Student: The target is a family 3 O-methyltransferase from Mycobacterium, possibly just one domain: MAGPVDFVLLDGWKDMYLPVVKLLEPQLSPGALIVADNTEMADTQPYLDYVRNTENGYVSVNFRAREADSMEISCRV

The starting binder is a nanobody: QVQLQESGGGLVQAGGSLRLSCAASGRFSGPYISGWFRQAPGKEREFVAAVLSSGGYTYNADSVKGRFTISRDNAKNTVSLQMNSLKPEDTAVYYCAALRLSDRISRDNYYWGQGTQVTVSS

Modelled complex:
């Protein structure tokens, strides 16, 4: 990947959400969106803790769907 | 299609070192992440370390920071994991993985090796 990253959808193994974001972070453009699926699951909590802390450079919101399913939408700031 | 093959596993005493290697057959036509996971019997798979295909930038799990070093040789299309100061808790099957980067990162983006056993005796 040679250019800036503007958008990522995380839908794979939940324990990889944080490592993937950390490895891509130098290439995320300001305003880049990261959407993480299945964020109701405990395995995502380390990722959620990271992106919900604005000192790490993200602003996040959680969107819940029926059946206790949720997504986290984070914007690189 | 890319296939991954691990080597370098084995039995080692606590405090010792091992170097794992992962060879990839085939080529990704874009950026990817190479890395290692491990799974001990009766436990869930655990992330160990990863490196971006451009090299240089790495990320390690807290449990292995300071002891394990991941590196990549683009000319040989290999990724290696140097494991120092091994502990019995490091005993597991170690899997090489590659993650093809795209806008959507799902399970279909991951490629897995067959695993290599690492056993650390006390």
């Amino acid at each position: 990947m040679a250019g800036p990253v503007d958008f990522v959808l995380l839908d794979g193994w939940k324990d990889m959400y944080l490592p993937v974001v950390k490895l891509l972070e130098p290439q995320l453009s300001p305003g880049a969106l990261i959407v993480a699926d299945n964020t109701e699951m405990a395995d995502t909590q380390p990722y959620l803790d990271y992106v919900r802390n604005t000192e790490n450079g993200y602003v996040s919101v959680n969107f819940r769907a029926r059946e206790a399913d949720s997504m986290e939408i984070s914007c690189r700031v | 299609q890319v296939q991954l093959q691990e080597s370098g596993g084995g039995l080692v005493q606590a405090g010792g070192s091992l170097r794992l290697s992962c060879a990839a057959s085939g080529r990704f036509s874009g950026p990817y992440i190479s890395g290692w996971f491990r799974q001990a019997p009766g436990k869930e798979r655990e992330f160990v370390a990863a490196v971006l295909s451009s090299g240089g930038y790495t990320y390690n799990a807290d449990s292995v920071k300071g002891r394990f070093t991941i590196s990549r040789d683009n000319a040989k299309n290999t990724v290696s994991l140097q494991m120092n100061s091994l502990k019995p808790e490091d005993t597991a099957v170690y899997y090489c993985a590659a993650l093809r980067l795209s806008d959507r990162i799902s399970r279909d983006n991951y490629y897995w090796g067959q695993g290599t056993q690492v056993t650390v005796s006390s």

Where do they meet, numbering each chain sequentially?

Tutor: On a largely hydrophobic target helix, from Met16 to Gln27, and a neighbouring strand, Phe7 to Leu10, which runs into a loop containing Asp11, Gly12 and Trp13. The binder's CDR2 and framework lie against the helix, while its CDR3 forms backbone hydrogen bonds along the strand. Every structure and binding outcome here is computed, and none is measured.

Student: How would you rate the binder mutant p.Val51Met + p.Leu101Tyr + p.Arg107Ile for affinity?

Tutor: Null, by prediction. In CDR3, Ile107 trades arginine's contacts with target Gly12 and Trp13 for Leu10, Val20 and a backbone bond to Leu9, while position 101 loses target Leu24. CDR2 position 51 stays peripheral. Gains and losses may cancel, and the start remains the working design.

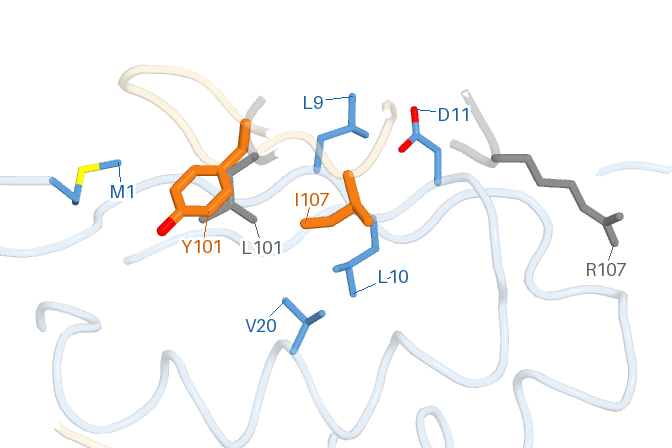
Binder p.Arg107Ile and p.Leu101Tyr near target Leu9, Leu10 and Val20, with the old binder overlaid on the new pose; old side chains are gray, new ones orange and target residues blue. The close-ups each come from a single predicted structure, whose polar contacts are dashed; the text counts only contacts that most of the models share.

Student: I only have budget for improvements. Does p.Tyr57Met + p.Thr58Glu + p.Ile105Val qualify?

Tutor: It doesn't; predicted binding goes down, with no reliable pose. In CDR2, Tyr57 normally hydrogen-bonds to the backbone of target Lys22 and rests on Leu23 and Pro26, while Thr58 contributes little contact. CDR3's Ile105 lies against target Val8. Disturbing both loops may be too much.

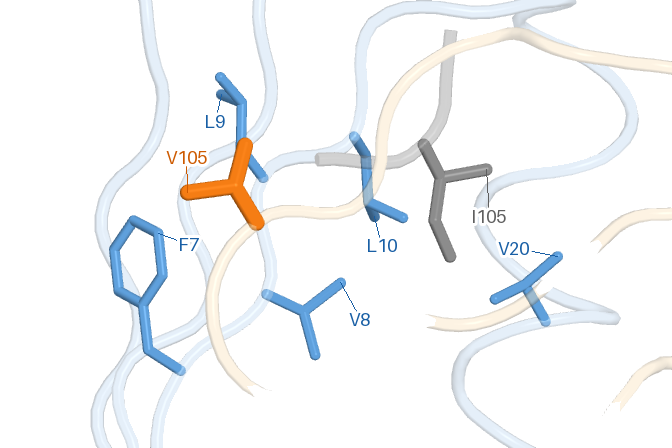
Binder p.Ile105Val overlaid on the earlier pose, near target Val8, Leu9 and Val20.

Student: Is p.Pro31Ile + p.Tyr57Thr an upgrade?

Tutor: More of a sidegrade in the predictions, so it isn't kept. CDR1 position 31 moves from target Met1 to Gln27. The short Thr57 loses the bond to target Lys22 and only grazes the helix, suggesting tyrosine is dispensable here.

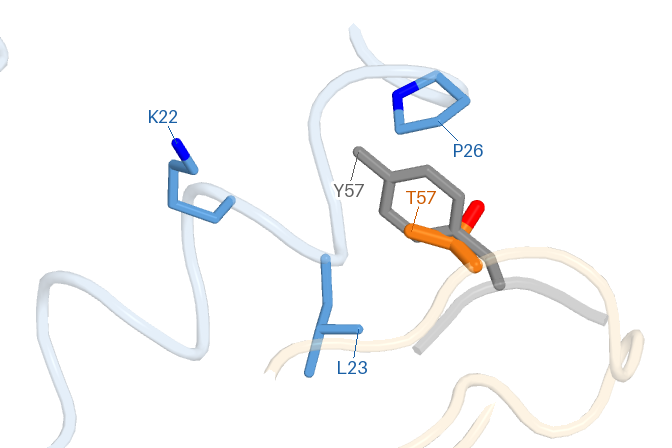
Binder p.Tyr57Thr beside target Lys22, Leu23 and Pro26.

Student: Positive, negative or null for p.Leu52Gln + p.Leu101Tyr?

Tutor: Null, most likely, so the working design stands. CDR2's Gln52 turns a glancing contact into a hydrogen bond with target Leu23's backbone, and Tyr101 meets Leu24 as leucine does. A new hydrogen bond may only replace one to water.

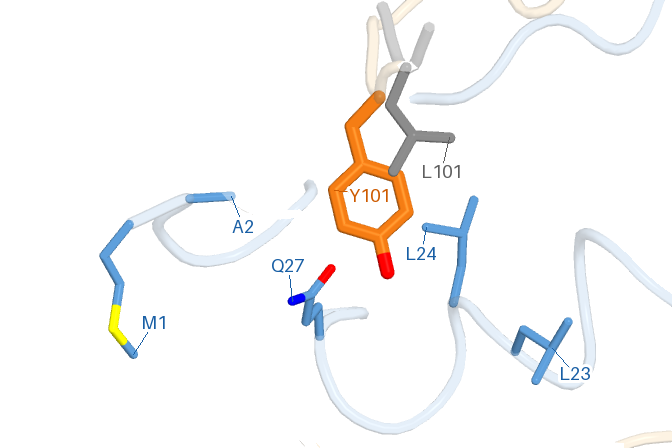
Binder p.Leu101Tyr near target Leu23, Leu24 and Gln27.

Student: Does p.Leu101Met + p.Ser102Arg + p.Ile105Val earn a place in my budget?

Tutor: No; computed binding drops, and the placement becomes uncertain. These CDR3 substitutions alter contacts with target Leu24 and Val8 and add charge at a position with no stable partner. Both Val105 mutants lose their pose, which makes the shorter side chain a suspect without isolating it.

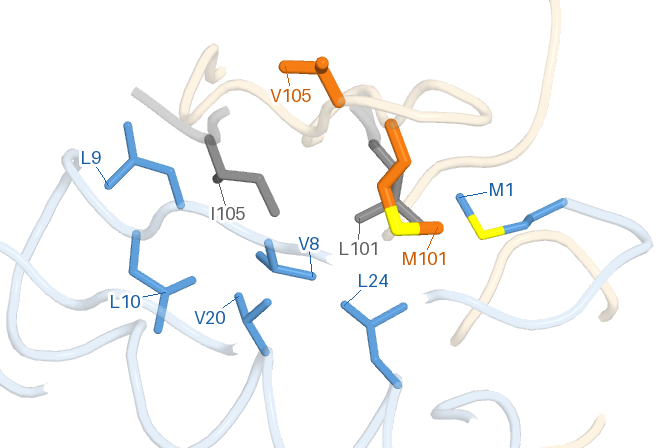
Binder p.Ile105Val and p.Leu101Met overlaid on the earlier pose, near target Val8, Val20 and Leu24.

Student: Would p.Gly30Ser + p.Tyr57Arg be an upgrade?

Tutor: Yes, a predicted upgrade, and it becomes the working design. Arg57 keeps tyrosine's bond to target Lys22 and its packing against Leu23 and Pro26, as suits a long chain with a hydrogen-donating tip. CDR1 position 30 has no lasting contact either way, so the contacts don't explain the gain.

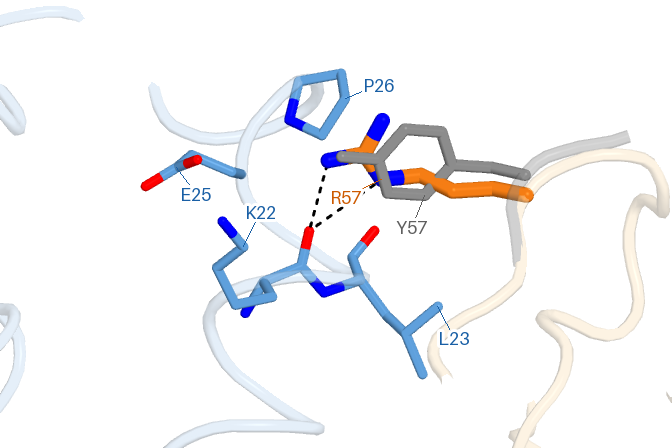
Binder p.Tyr57Arg beside target Lys22, Leu23, Glu25 and Pro26.

Student: What's your rating of p.Ser34Met + p.Leu52Ser + p.Tyr59Asp?

Tutor: Strongly positive, by prediction, so all three carry forward. The pose shifts. CDR2's Tyr59 gives up target Pro19, Lys22 and Leu23, and both Asp59 and Ser52 settle against Pro26. CDR1's Met34 just brushes target Leu23, while binder Ile33 gains Leu24 and Gln27. Smaller CDR2 side chains may let the helix seat better, even though Asp59 sits near the like-charged target Glu25.

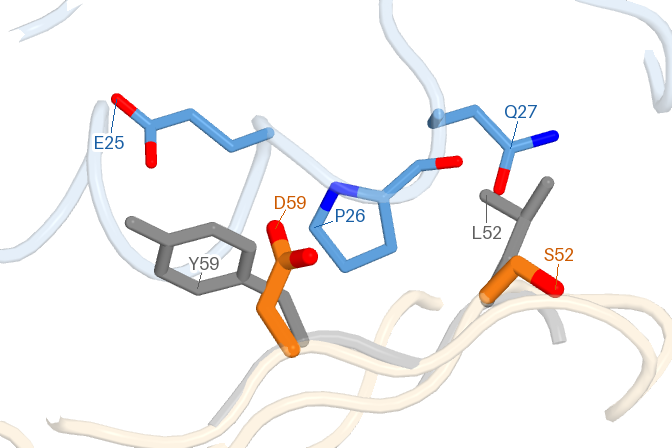
Binder p.Tyr59Asp and p.Leu52Ser near target Glu25, Pro26 and Gln27, with the old binder overlaid on the new pose.

Student: Is p.Asp59Leu + p.Ile105Leu worth funding?

Tutor: No; predicted binding falls sharply. Leu59 removes the charge conflict but loses target Pro26. Leu105 keeps its backbone bonds yet no longer reaches target Val20. Shape seems to matter beyond hydrophobicity, though either substitution could be responsible.

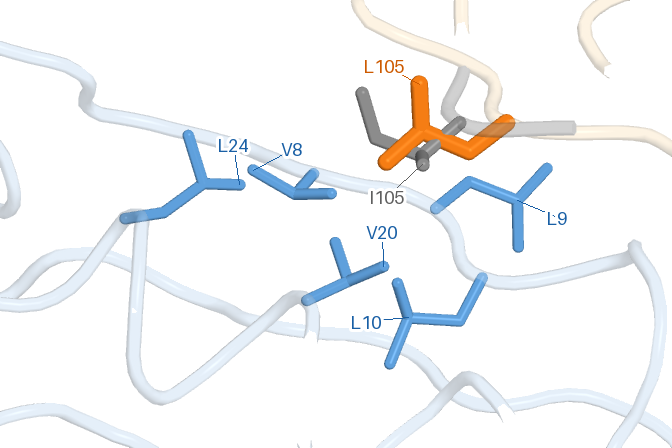
Binder p.Ile105Leu among target Val8, Leu10 and Val20.

Student: Does p.Ile33Gln + p.Ile105Ser count as an upgrade?

Tutor: No, a large predicted downgrade. Gln33 loses target Leu23. Ser105 hydrogen-bonds to target Asp11 but abandons Val8, Leu10 and Val20, and the backbone pairing rearranges. Binder Asp59 gains a salt bridge to target Lys22, but polar contacts apparently can't replace the lost hydrophobic cover.

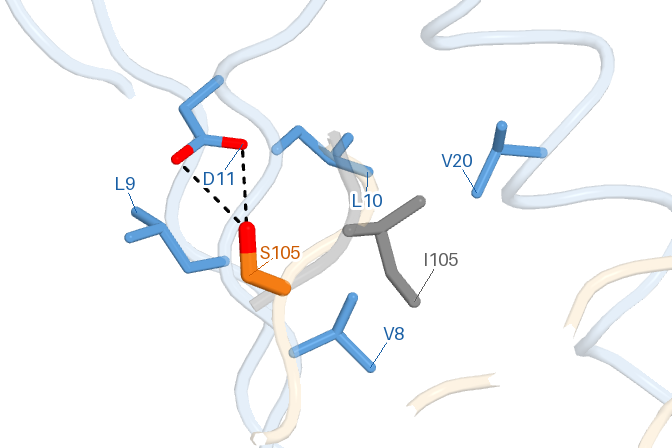
Binder p.Ile105Ser near target Val8, Asp11 and Val20.

Student: How do you rate p.Pro31Trp + p.Arg107Glu?

Tutor: Positive, most likely, and this is the new working design. Trp31 offers a broader surface to the same target residues, Met1 and Ala2. Glu107 retains target Gly12 and Trp13 and adds a hydrogen bond to Trp13, whose ring NH suits a carboxylate. Binder Ser53 also gains a bond to target Ala2, while Ile105 loses some contacts. Either substitution could supply the gain.

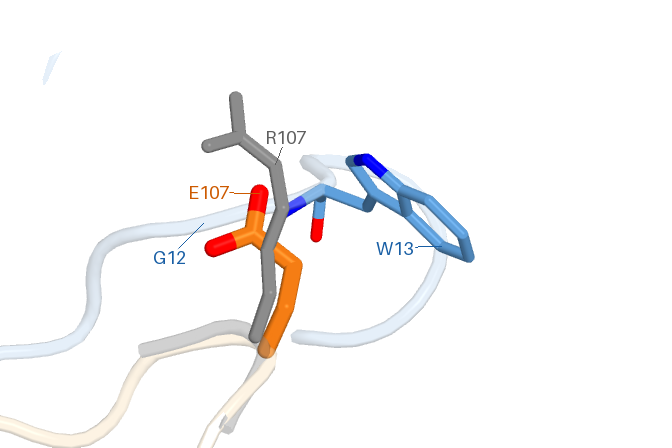
Binder p.Arg107Glu beside target Gly12 and Trp13.

Student: Does p.Arg57Leu + p.Tyr110Arg make the budget?

Tutor: It doesn't; modelled binding drops steeply, with no dependable pose. In the working design, Arg57 rests on target Pro26, and CDR3's Tyr110 covers Met16 and Val20. A charge on that hydrophobic patch is plausibly costly, though Leu57 may contribute.

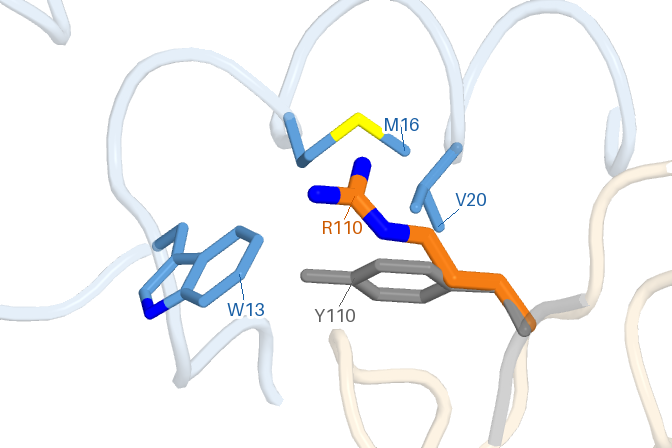
Binder p.Tyr110Arg overlaid on the earlier pose, near target Trp13, Met16 and Val20.

Student: Is p.Leu99Lys + p.Ser106Asn a step up?

Tutor: No, a big step down in the predictions. CDR3's Leu99 nestles among target Val20, Leu23 and Leu24, whereas lysine only skims Leu23, probably because its charge resists burial. Position 106 stays marginal, and binder Asp103 loses its backbone bond to target Leu9.

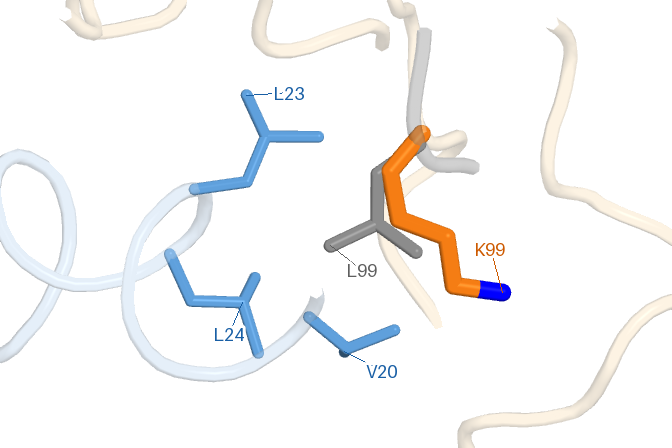
Binder p.Leu99Lys near target Val20, Leu23 and Leu24.

Student: Your rating for p.Val51Leu + p.Asp59Arg + p.Tyr110Trp?

Tutor: Strongly negative, as computed. Arg59 might seem a natural partner for target Glu25, but no credible pose emerges. All three side chains grow, so crowding near target Pro26, or at Met16 and Val20, is possible.

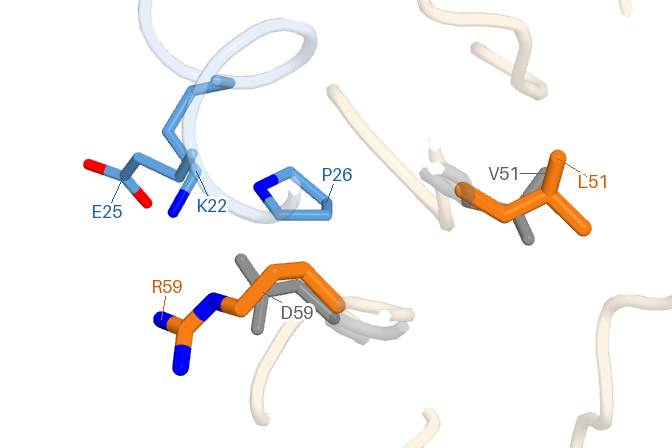
Binder p.Asp59Arg and p.Val51Leu overlaid on the earlier pose, near target Lys22, Glu25 and Pro26.

Student: Should I spend on p.Ser53Val + p.Ala97Ile + p.Glu107Leu?

Tutor: No; expected binding goes down. CDR2's Val53 gains packing but loses serine's side-chain hydrogen bonds to target Ala2 and Gln27, and Leu107 loses the bond to Trp13. CDR3 position 97 touches target Leu23 either way. These edges of the site seem to prefer polar partners.

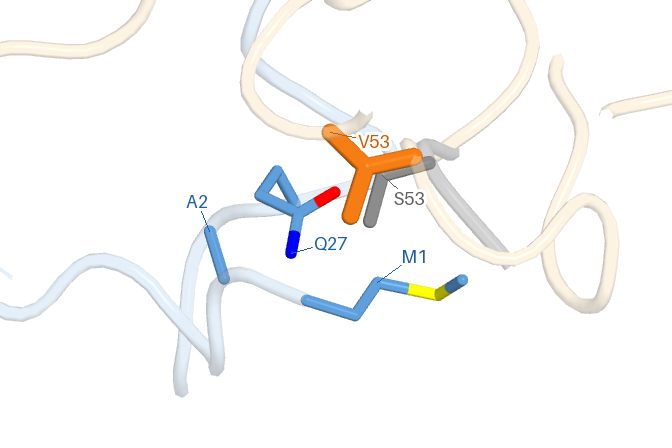
Binder p.Ser53Val beside target Met1, Ala2 and Gln27.

Student: Upgrade or not: p.Ile105Pro + p.Tyr110Arg?

Tutor: A large predicted downgrade, without a trustworthy pose. Ile105's backbone bonds to target Leu9 and Asp11, and proline has no amide hydrogen to donate. Arg110 also puts charge where tyrosine covers target Met16 and Val20, so the blame can't be divided.

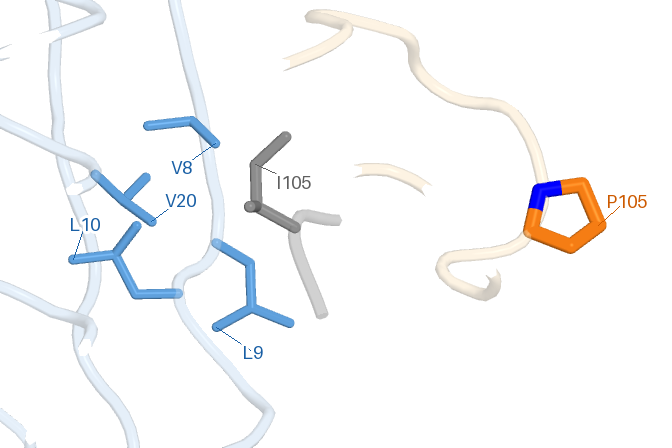
Binder p.Ile105Pro overlaid on the earlier pose, near target Val8, Leu9 and Val20.

Student: Where would you place p.Ile105Tyr + p.Glu107Arg?

Tutor: Negative, most likely. Tyr105 keeps the strand pairing and even adds target Leu24, but Arg107 loses Gly12 and the hydrogen bond to Trp13. Binder Ser53 also loses its bond to target Ala2. That fits a preference for Glu107, although the bulky tyrosine could be at fault.

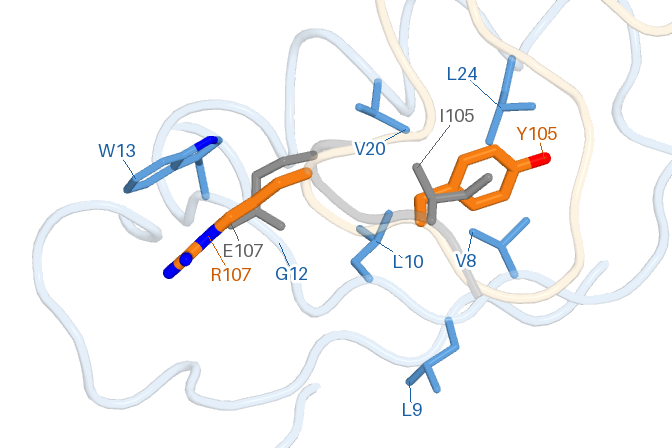
Binder p.Ile105Tyr and p.Glu107Arg near target Val8, Trp13, Val20 and Leu24.

Student: Does p.Leu99Val + p.Ile105Asp qualify for the budget?

Tutor: It doesn't; predicted binding is far weaker. Both positions lose target Val20, and Asp105 loses Val8 and the backbone bonds too. Binder Asp103 and Arg104 also let go of target Leu9. A carboxylate probably fits poorly among hydrophobic residues and near target Asp11.

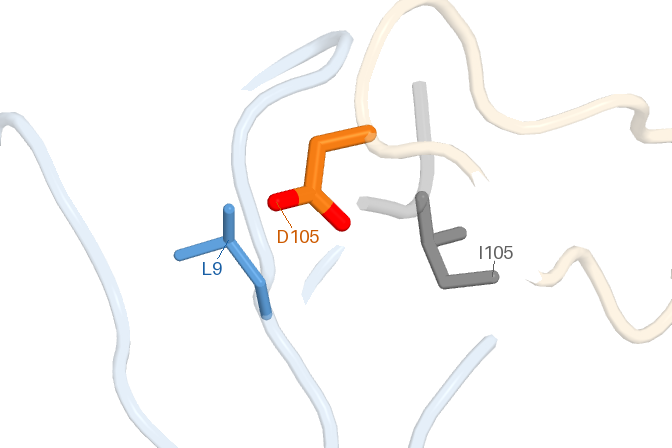
Binder p.Ile105Asp near target Leu9, with the old binder overlaid on the new pose.

Student: Is p.Trp31Glu + p.Ala50Ile + p.Asp103Val an upgrade?

Tutor: No, a large computed downgrade. Glu31 leaves target Met1 and Ala2, while Val103 keeps its backbone bond and adds Phe7. CDR2's Ile50 swaps target Pro26 for Met16 and Pro19 as the pose shifts, and framework Phe37 slides back to Met16. The extra bulk may push the helix out of its favored seat.

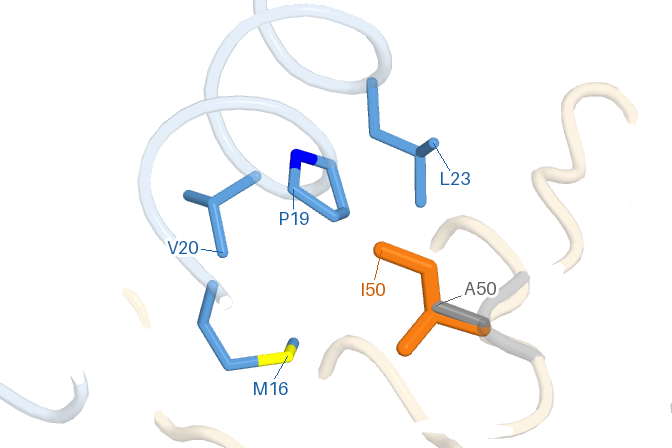
Binder p.Ala50Ile near target Met16, Pro19 and Leu23, with the old binder overlaid on the new pose.

Student: Which design comes out best overall?

Tutor: The one carrying p.Gly30Ser + p.Pro31Trp + p.Ser34Met + p.Leu52Ser + p.Tyr57Arg + p.Tyr59Asp + p.Arg107Glu. It is predicted to bind far better than the start, with a confidently modelled interface: QVQLQESGGGLVQAGGSLRLSCAASGRFSSWYIMGWFRQAPGKEREFVAAVSSSGGRTDNADSVKGRFTISRDNAKNTVSLQMNSLKPEDTAVYYCAALRLSDRISEDNYYWGQGTQVTVSS

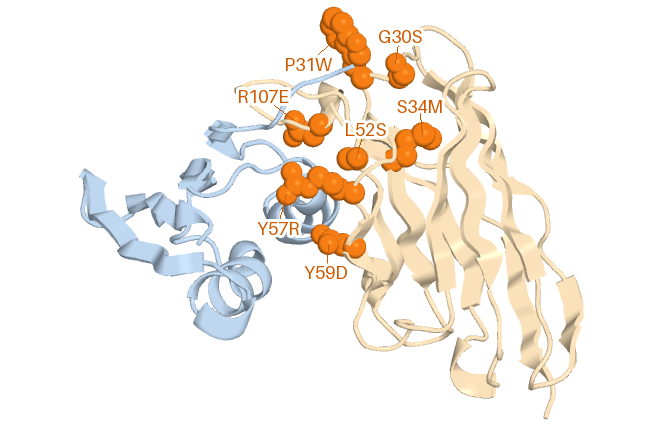
The final complex, with the target pale blue, the binder pale orange and side chains that differ from the start as orange spheres.

Student: So what does this target want from a binder?

Tutor: The predictions favor hydrophobic cover for target Val8, Met16, Val20, Leu23 and Leu24, supplied by binder Ile33, Leu99, Ile105 and Tyr110. They favor intact backbone pairing from binder positions 103 and 105 to target Leu9 and Asp11, with Arg104 forming a salt bridge to Asp11. Around target Pro26, compact Ala50, Ser52 and Asp59 do well alongside Arg57. At the edges, they favor Trp31 over the target's N-terminus and hydrogen bonds from Ser53 and Glu107 to target Gln27 and Trp13.

They disfavor charged or small polar side chains on the hydrophobic patch, added bulk at binder positions 50 and 59, and replacing Ile105, even conservatively. Since every mutant combines substitutions, each single-position preference remains an inference.